Biochemist: The target is a two-component response regulator transcriptional regulatory protein: MARIVLIEDSPTDRAVFTQWLRRAGHEVLEADNAEDGLQLVRDQVPQLVLMDVVLPGMSGFQATRAMARDAAIKHIPVIIVSTKAMETDKAWGLRQGAADYIVKPPREDELIARINELVA

The starting design is a 66-residue minibinder: MEITEEELEKVRKEYSDEELRRFIELFEKDYPKIKTTEDFLKNESELDDDEILFFKFYFAAKEILQ

How does it sit?

Structural biologist: All structures and binding changes here come from computation, not measurement. The binder's helix 2 places Phe23, Leu26 and Phe27 against target Trp92, while helix 4 lays Leu53, Phe54 and Phe57 along the target helix carrying that tryptophan. Around this hydrophobic core, acidic binder residues form salt bridges with target Arg65, Lys84 and Arg95. This design is the reference until a variant outranks it.

Biochemist: What do F23A, D48W and F54S do together?

Structural biologist: Phe23 touches target Trp92, loop residue Asp48 pairs with target Arg95, and Phe54 covers target Ala91, Trp92 and Arg95. Predicted affinity falls sharply, and no reliable pose emerges. Losing two rings and a charge could all contribute.

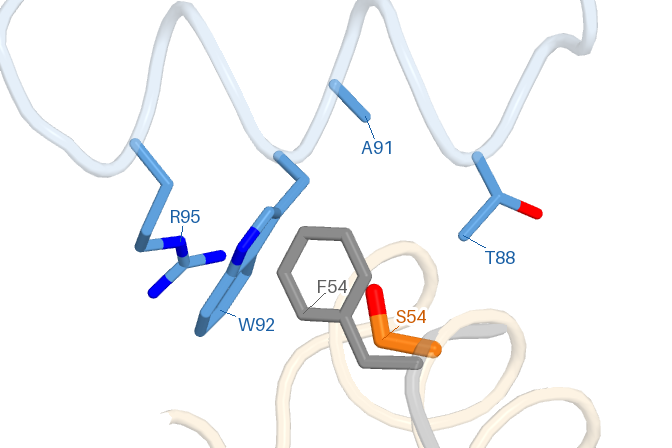
F54S overlaid on the reference pose, old side chain gray and new orange, with target Ala91, Trp92 and Arg95 in blue. Only one of the repeated predictions is pictured each time, with dashes for its possible hydrogen bonds; the discussion ignores those that don't recur across predictions.

Biochemist: And R22L, D30E and F54M?

Structural biologist: Besides Phe54, this alters two helix 2 residues: Arg22, hydrogen-bonded to the target's Gly57 backbone, and Asp30, paired with target Arg65. The predicted effect is negative. The pose is uncertain, and no single replacement can be blamed.

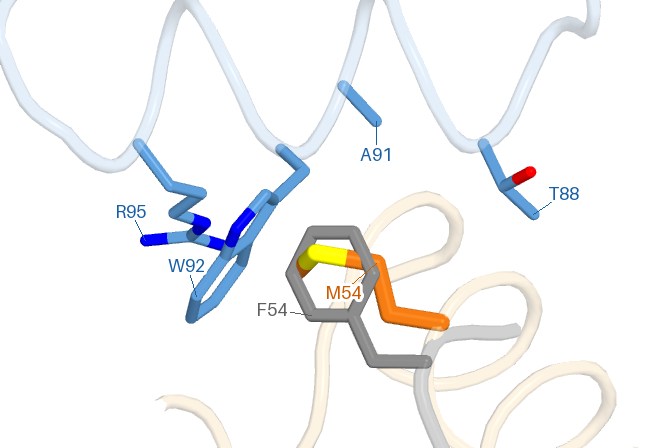
F54M beside target Ala91, Trp92 and Arg95.

Biochemist: What about R22Y alone?

Structural biologist: Replacing the arginine lying against target Gly57 is predicted to diminish binding. The new contacts are unclear, but tyrosine may fail to reproduce the backbone hydrogen bond.

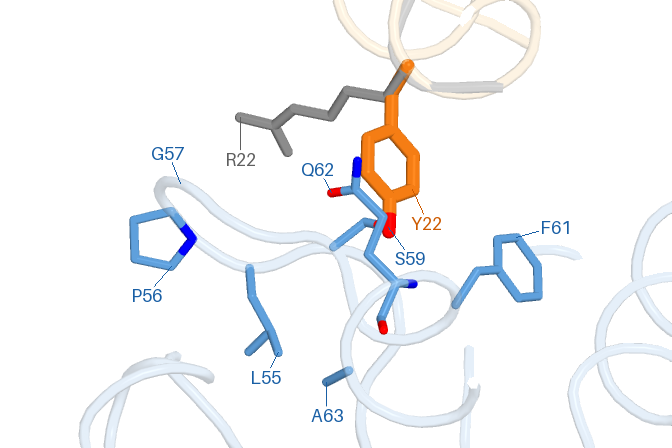
R22Y overlaid on the reference pose near target Gly57, Ser59 and Gln62.

Biochemist: Suppose we combine E19I, D48N and F54Y.

Structural biologist: Glu19, in helix 2, pairs with target Lys84, while Asp48 and Phe54 both meet target Arg95. This is expected to be a much weaker binder, with no dependable pose. Removing two charges and adding a hydroxyl to the core are possible causes.

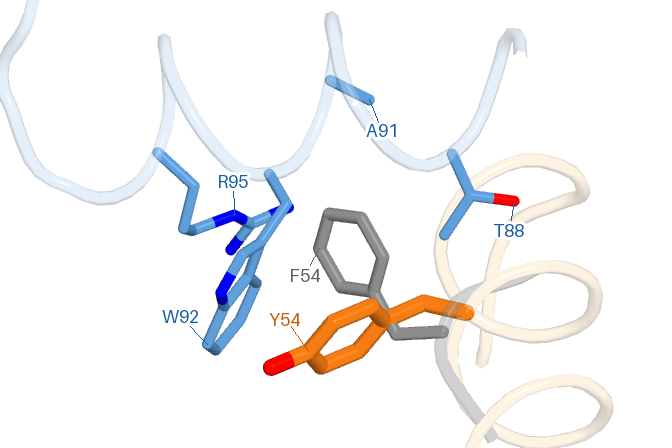
F54Y overlaid on the reference pose near target Ala91 and Trp92.

Biochemist: What does K29E do?

Structural biologist: Lys29, in helix 2, has no stable target contact. The replacement is predicted to boost binding, and this variant becomes the reference. Glu29 forms salt bridges with target Arg65 and Arg69, probably turning repulsion into attraction.

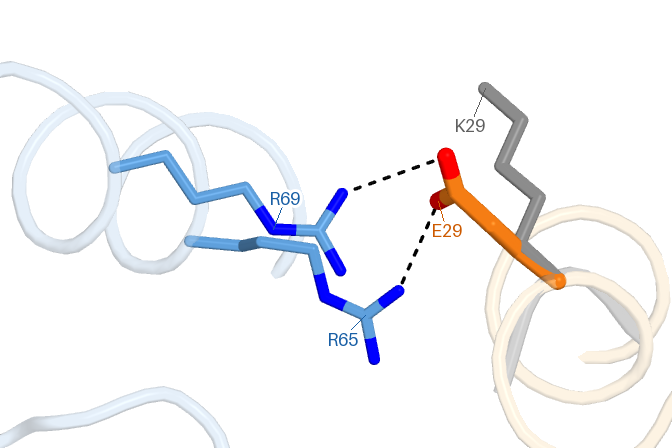
K29E beside target Arg65 and Arg69.

Biochemist: How does F23I fare?

Structural biologist: Phe23 rests on target Trp92, and the predicted effect of replacing it is strongly negative. Ile23 touches target Phe61 instead, suggesting that a short, branched side chain cannot reach the tryptophan.

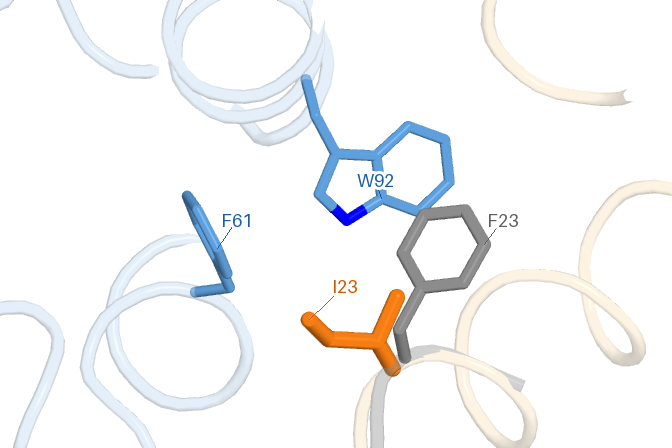
F23I beside target Phe61 and Trp92.

Biochemist: And F23L?

Structural biologist: The same ring on target Trp92 is replaced, and predicted affinity falls, though less steeply. Leu23 also shifts to target Phe61. Binder Tyr15, Asp48 and Phe57 lose their respective contacts with target Met86, Arg95 and Thr88, so the ring may help seat the whole binder.

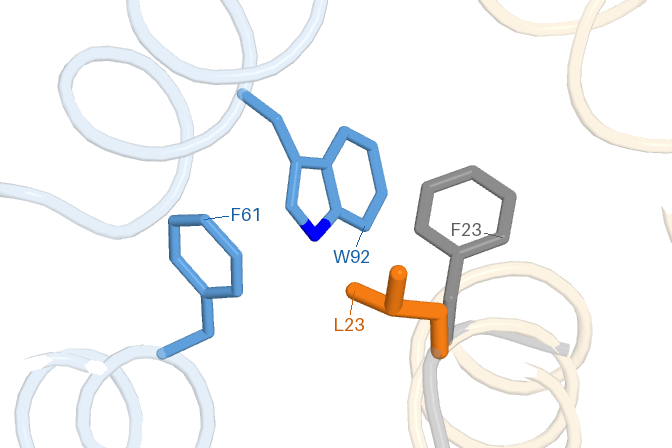
F23L beside target Phe61 and Trp92.

Biochemist: What happens with E29K, L53E and F54L?

Structural biologist: Glu29 bridges two target arginines, Leu53 lies against target Glu87 and Thr88, and Phe54 covers target Trp92. Predicted affinity falls steeply. With no trustworthy pose, I can only suspect like-charge repulsion at binder positions 29 and 53, plus altered core packing.

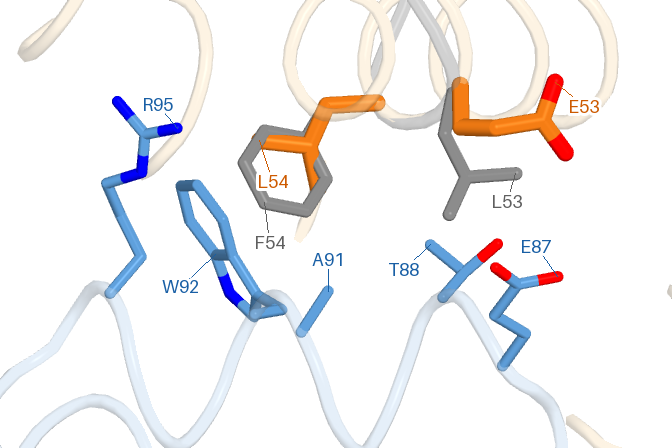
F54L and L53E overlaid on the reference pose near target Glu87, Thr88 and Trp92.

Biochemist: What about F54K by itself?

Structural biologist: Exchanging the ring that spans target Ala91, Trp92 and Arg95 is predicted to diminish binding greatly. The pose is unresolved, but lysine would presumably bury a positive charge beside that arginine.

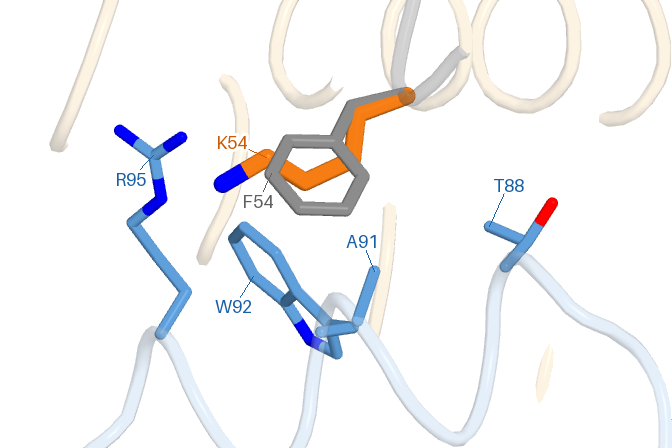
F54K overlaid on the reference pose near target Trp92 and Arg95.

Biochemist: And the uncharged F54Q?

Structural biologist: Without that same ring, this is expected to be a far weaker binder. Gln54 hydrogen-bonds to the target's Thr88 backbone and touches Trp92, but misses Ala91 and Arg95. The polar bond apparently cannot repay the lost packing.

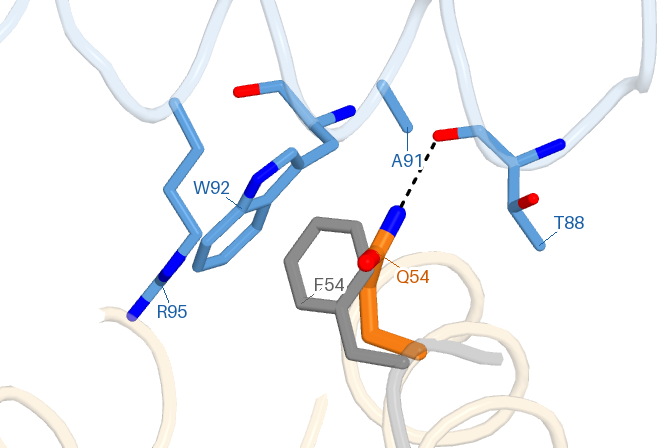
F54Q beside target Thr88 and Trp92.

Biochemist: What does E51D change?

Structural biologist: Glu51, in helix 4, only grazes target Arg95 in this reference. Predicted affinity is essentially unchanged, so Glu51 stays. Asp51 forms a salt bridge with that arginine, while binder Phe27 loses contact with target Trp92, perhaps offsetting the gain.

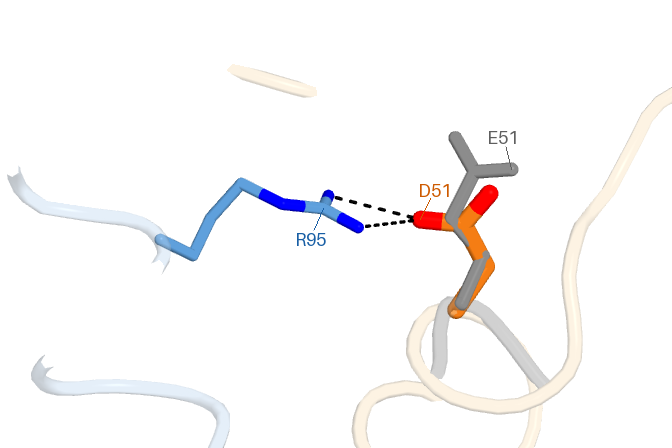
E51D beside target Arg95.

Biochemist: How about E51Q, L53E and F54Q together?

Structural biologist: The original residues line the target helix from Glu87 to Arg95. The predicted effect is strongly negative, and the binder's placement is uncertain. F54Q alone carries a large penalty, so this says little about the other two.

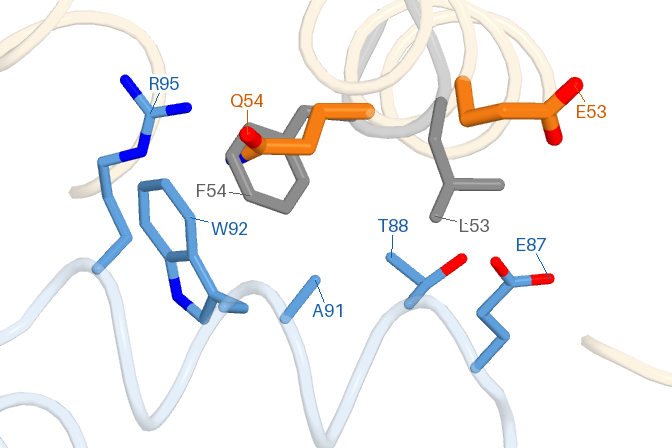
F54Q and L53E overlaid on the reference pose near target Glu87, Thr88 and Trp92.

Biochemist: And R22E?

Structural biologist: Arg22 contacts the backbone of target Gly57. Reversing its charge is predicted to boost binding greatly, making this the reference. Glu22 hydrogen-bonds to target Ser59 and rests against Gln62, although binder Leu26 leaves target Phe61. An acid probably suits both the serine hydroxyl and this arginine-rich face.

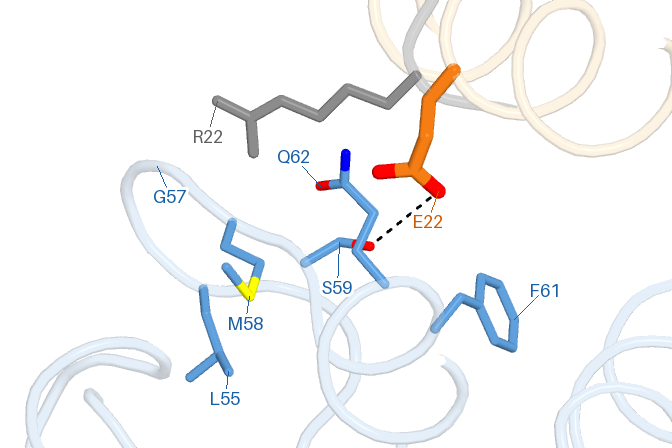
R22E beside target Gly57, Ser59 and Gln62.

Biochemist: What does F54M do on its own here?

Structural biologist: Phe54 still covers target Ala91, Trp92 and Arg95. The predicted effect is about neutral, and the reference stands. Met54 reaches all three, probably because it is long, flexible and nonpolar. Binder Asp50 and Glu51 gain packing against target Ala91 and Arg95 respectively, while binder Leu26 loses a backbone hydrogen bond to target Arg65.

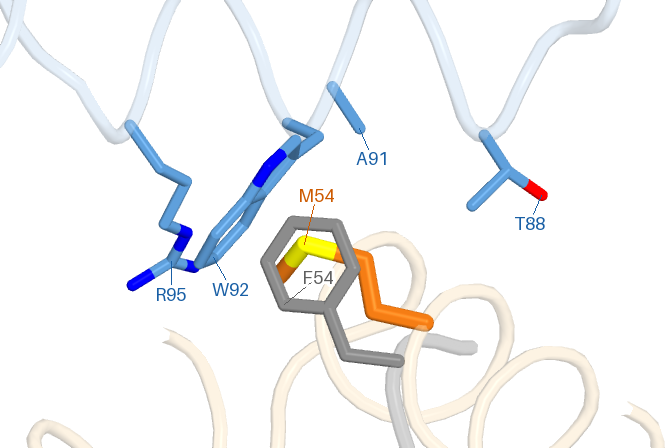
F54M beside target Ala91, Trp92 and Arg95.

Biochemist: What happens with L26I, F27M and T37I?

Structural biologist: Leu26 touches target Gln62, Arg65 and Trp92, Phe27 meets the same tryptophan, and Thr37, in helix 3, has no lasting target contact. Predicted affinity rises, and all three enter the reference. Ile26 keeps target Arg65 and Trp92, Met27 keeps Trp92, and Ile37 stays off the interface. These contacts do not explain the gain or single out a replacement.

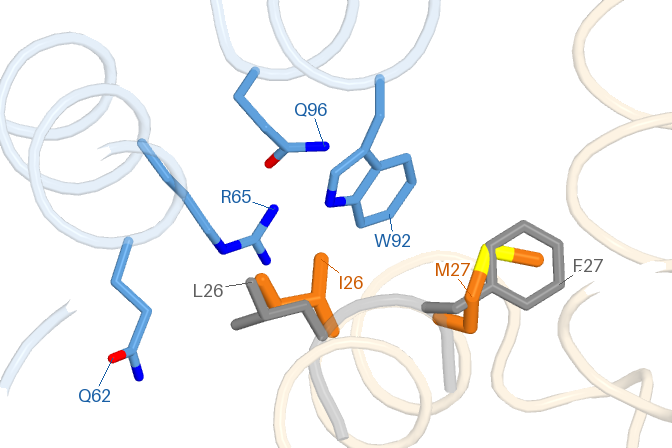
L26I and F27M beside target Gln62, Arg65 and Trp92.

Biochemist: How does F54V fare?

Structural biologist: Here valine replaces the ring over target Ala91, Trp92 and Arg95, and predicted affinity falls sharply. Val54 retains only the tryptophan, so it seems too small despite being hydrophobic. Binder Asp50 gains contact with target Ala91, while binder Tyr15 loses packing against target Asp89.

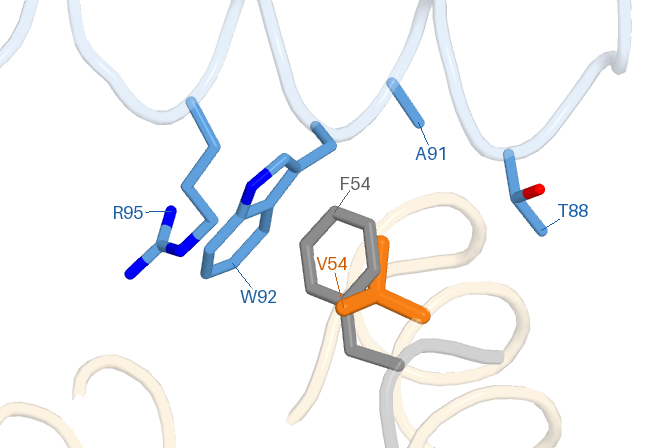
F54V beside target Ala91, Trp92 and Arg95.

Biochemist: Suppose we combine E22F, E51Q and L53E.

Structural biologist: Glu22 engages target Ser59 and Gln62, Glu51 now pairs with target Arg95, and Leu53 meets target Glu87 and Thr88. This is expected to be a much weaker binder. Phe22 and Gln51 merely brush the target, Glu53 makes no persistent contact, and binder Glu14 and Phe57 lose packing too. The cost may be shared among these sites.

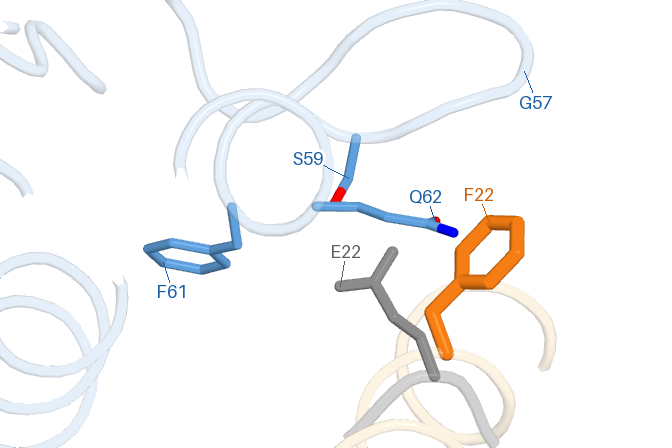
E22F beside target Gly57, Ser59 and Gln62.

Biochemist: What about E22Y alone?

Structural biologist: Replacing the glutamate that meets target Ser59 and Gln62 is predicted to diminish binding greatly. Tyr22 still touches the glutamine but lacks the serine hydrogen bond, and binder Tyr15 loses packing against target Asp89. Bulk apparently cannot substitute for that bond and the negative charge.

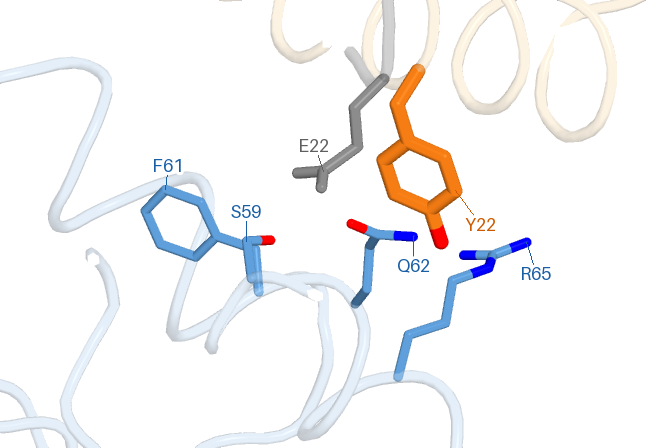
E22Y beside target Ser59 and Gln62.

Biochemist: And E51W?

Structural biologist: Glu51 lies against target Arg95 and forms a salt bridge with it. The predicted effect is negative. Trp51 keeps the packing without the bridge, suggesting that charge matters here.

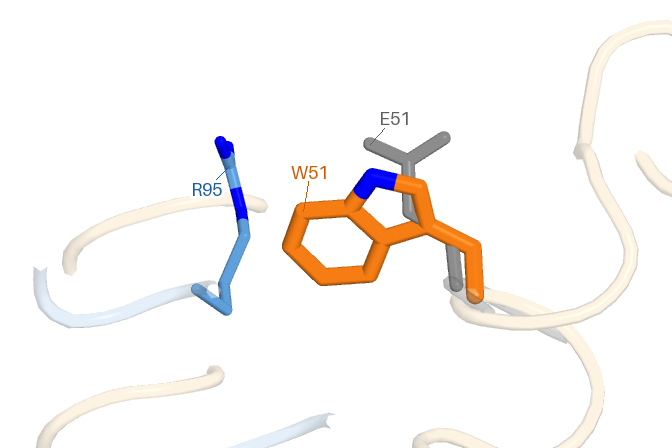
E51W beside target Arg95.

Biochemist: Which design ranks highest overall?

Structural biologist: The variant carrying R22E, L26I, F27M, K29E and T37I: MEITEEELEKVRKEYSDEELREFIEIMEEDYPKIKTIEDFLKNESELDDDEILFFKFYFAAKEILQ

It is expected to be a far stronger binder than the start, and its interface is modelled with confidence.

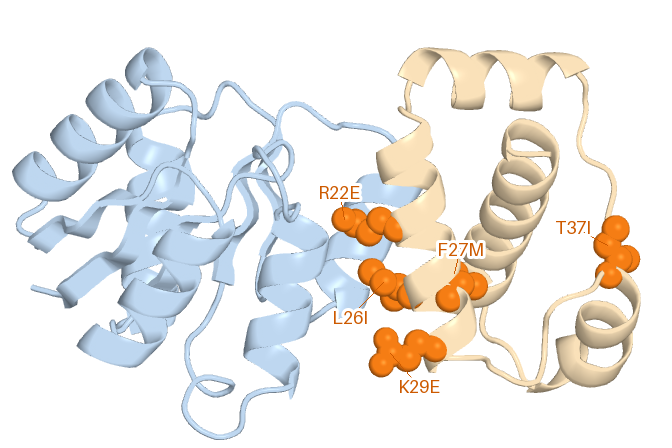
The final complex, target pale blue and binder pale orange, with side chains that differ from the start as orange spheres.

Biochemist: So what does this target want from a binder?

Structural biologist: The predictions favor a hydrophobic core around target Trp92: phenylalanine at binder position 23, phenylalanine or methionine at 54, and nonpolar residues at 26 and 27. Binder Leu53 and Phe57 extend the packing to target Thr88, and binder Tyr15 covers target Met86 and Asp89.

They also favor an acidic rim, with binder Glu22 facing target Ser59, Glu29 facing Arg65 and Arg69, and an acid at 51 facing Arg95. Binder Glu19, Asp30 and Asp48 add salt bridges, though none is varied alone. The predictions argue against isoleucine or leucine at 23, small or polar residues at 54, arginine or tyrosine at 22, lysine at 29 and tryptophan at 51.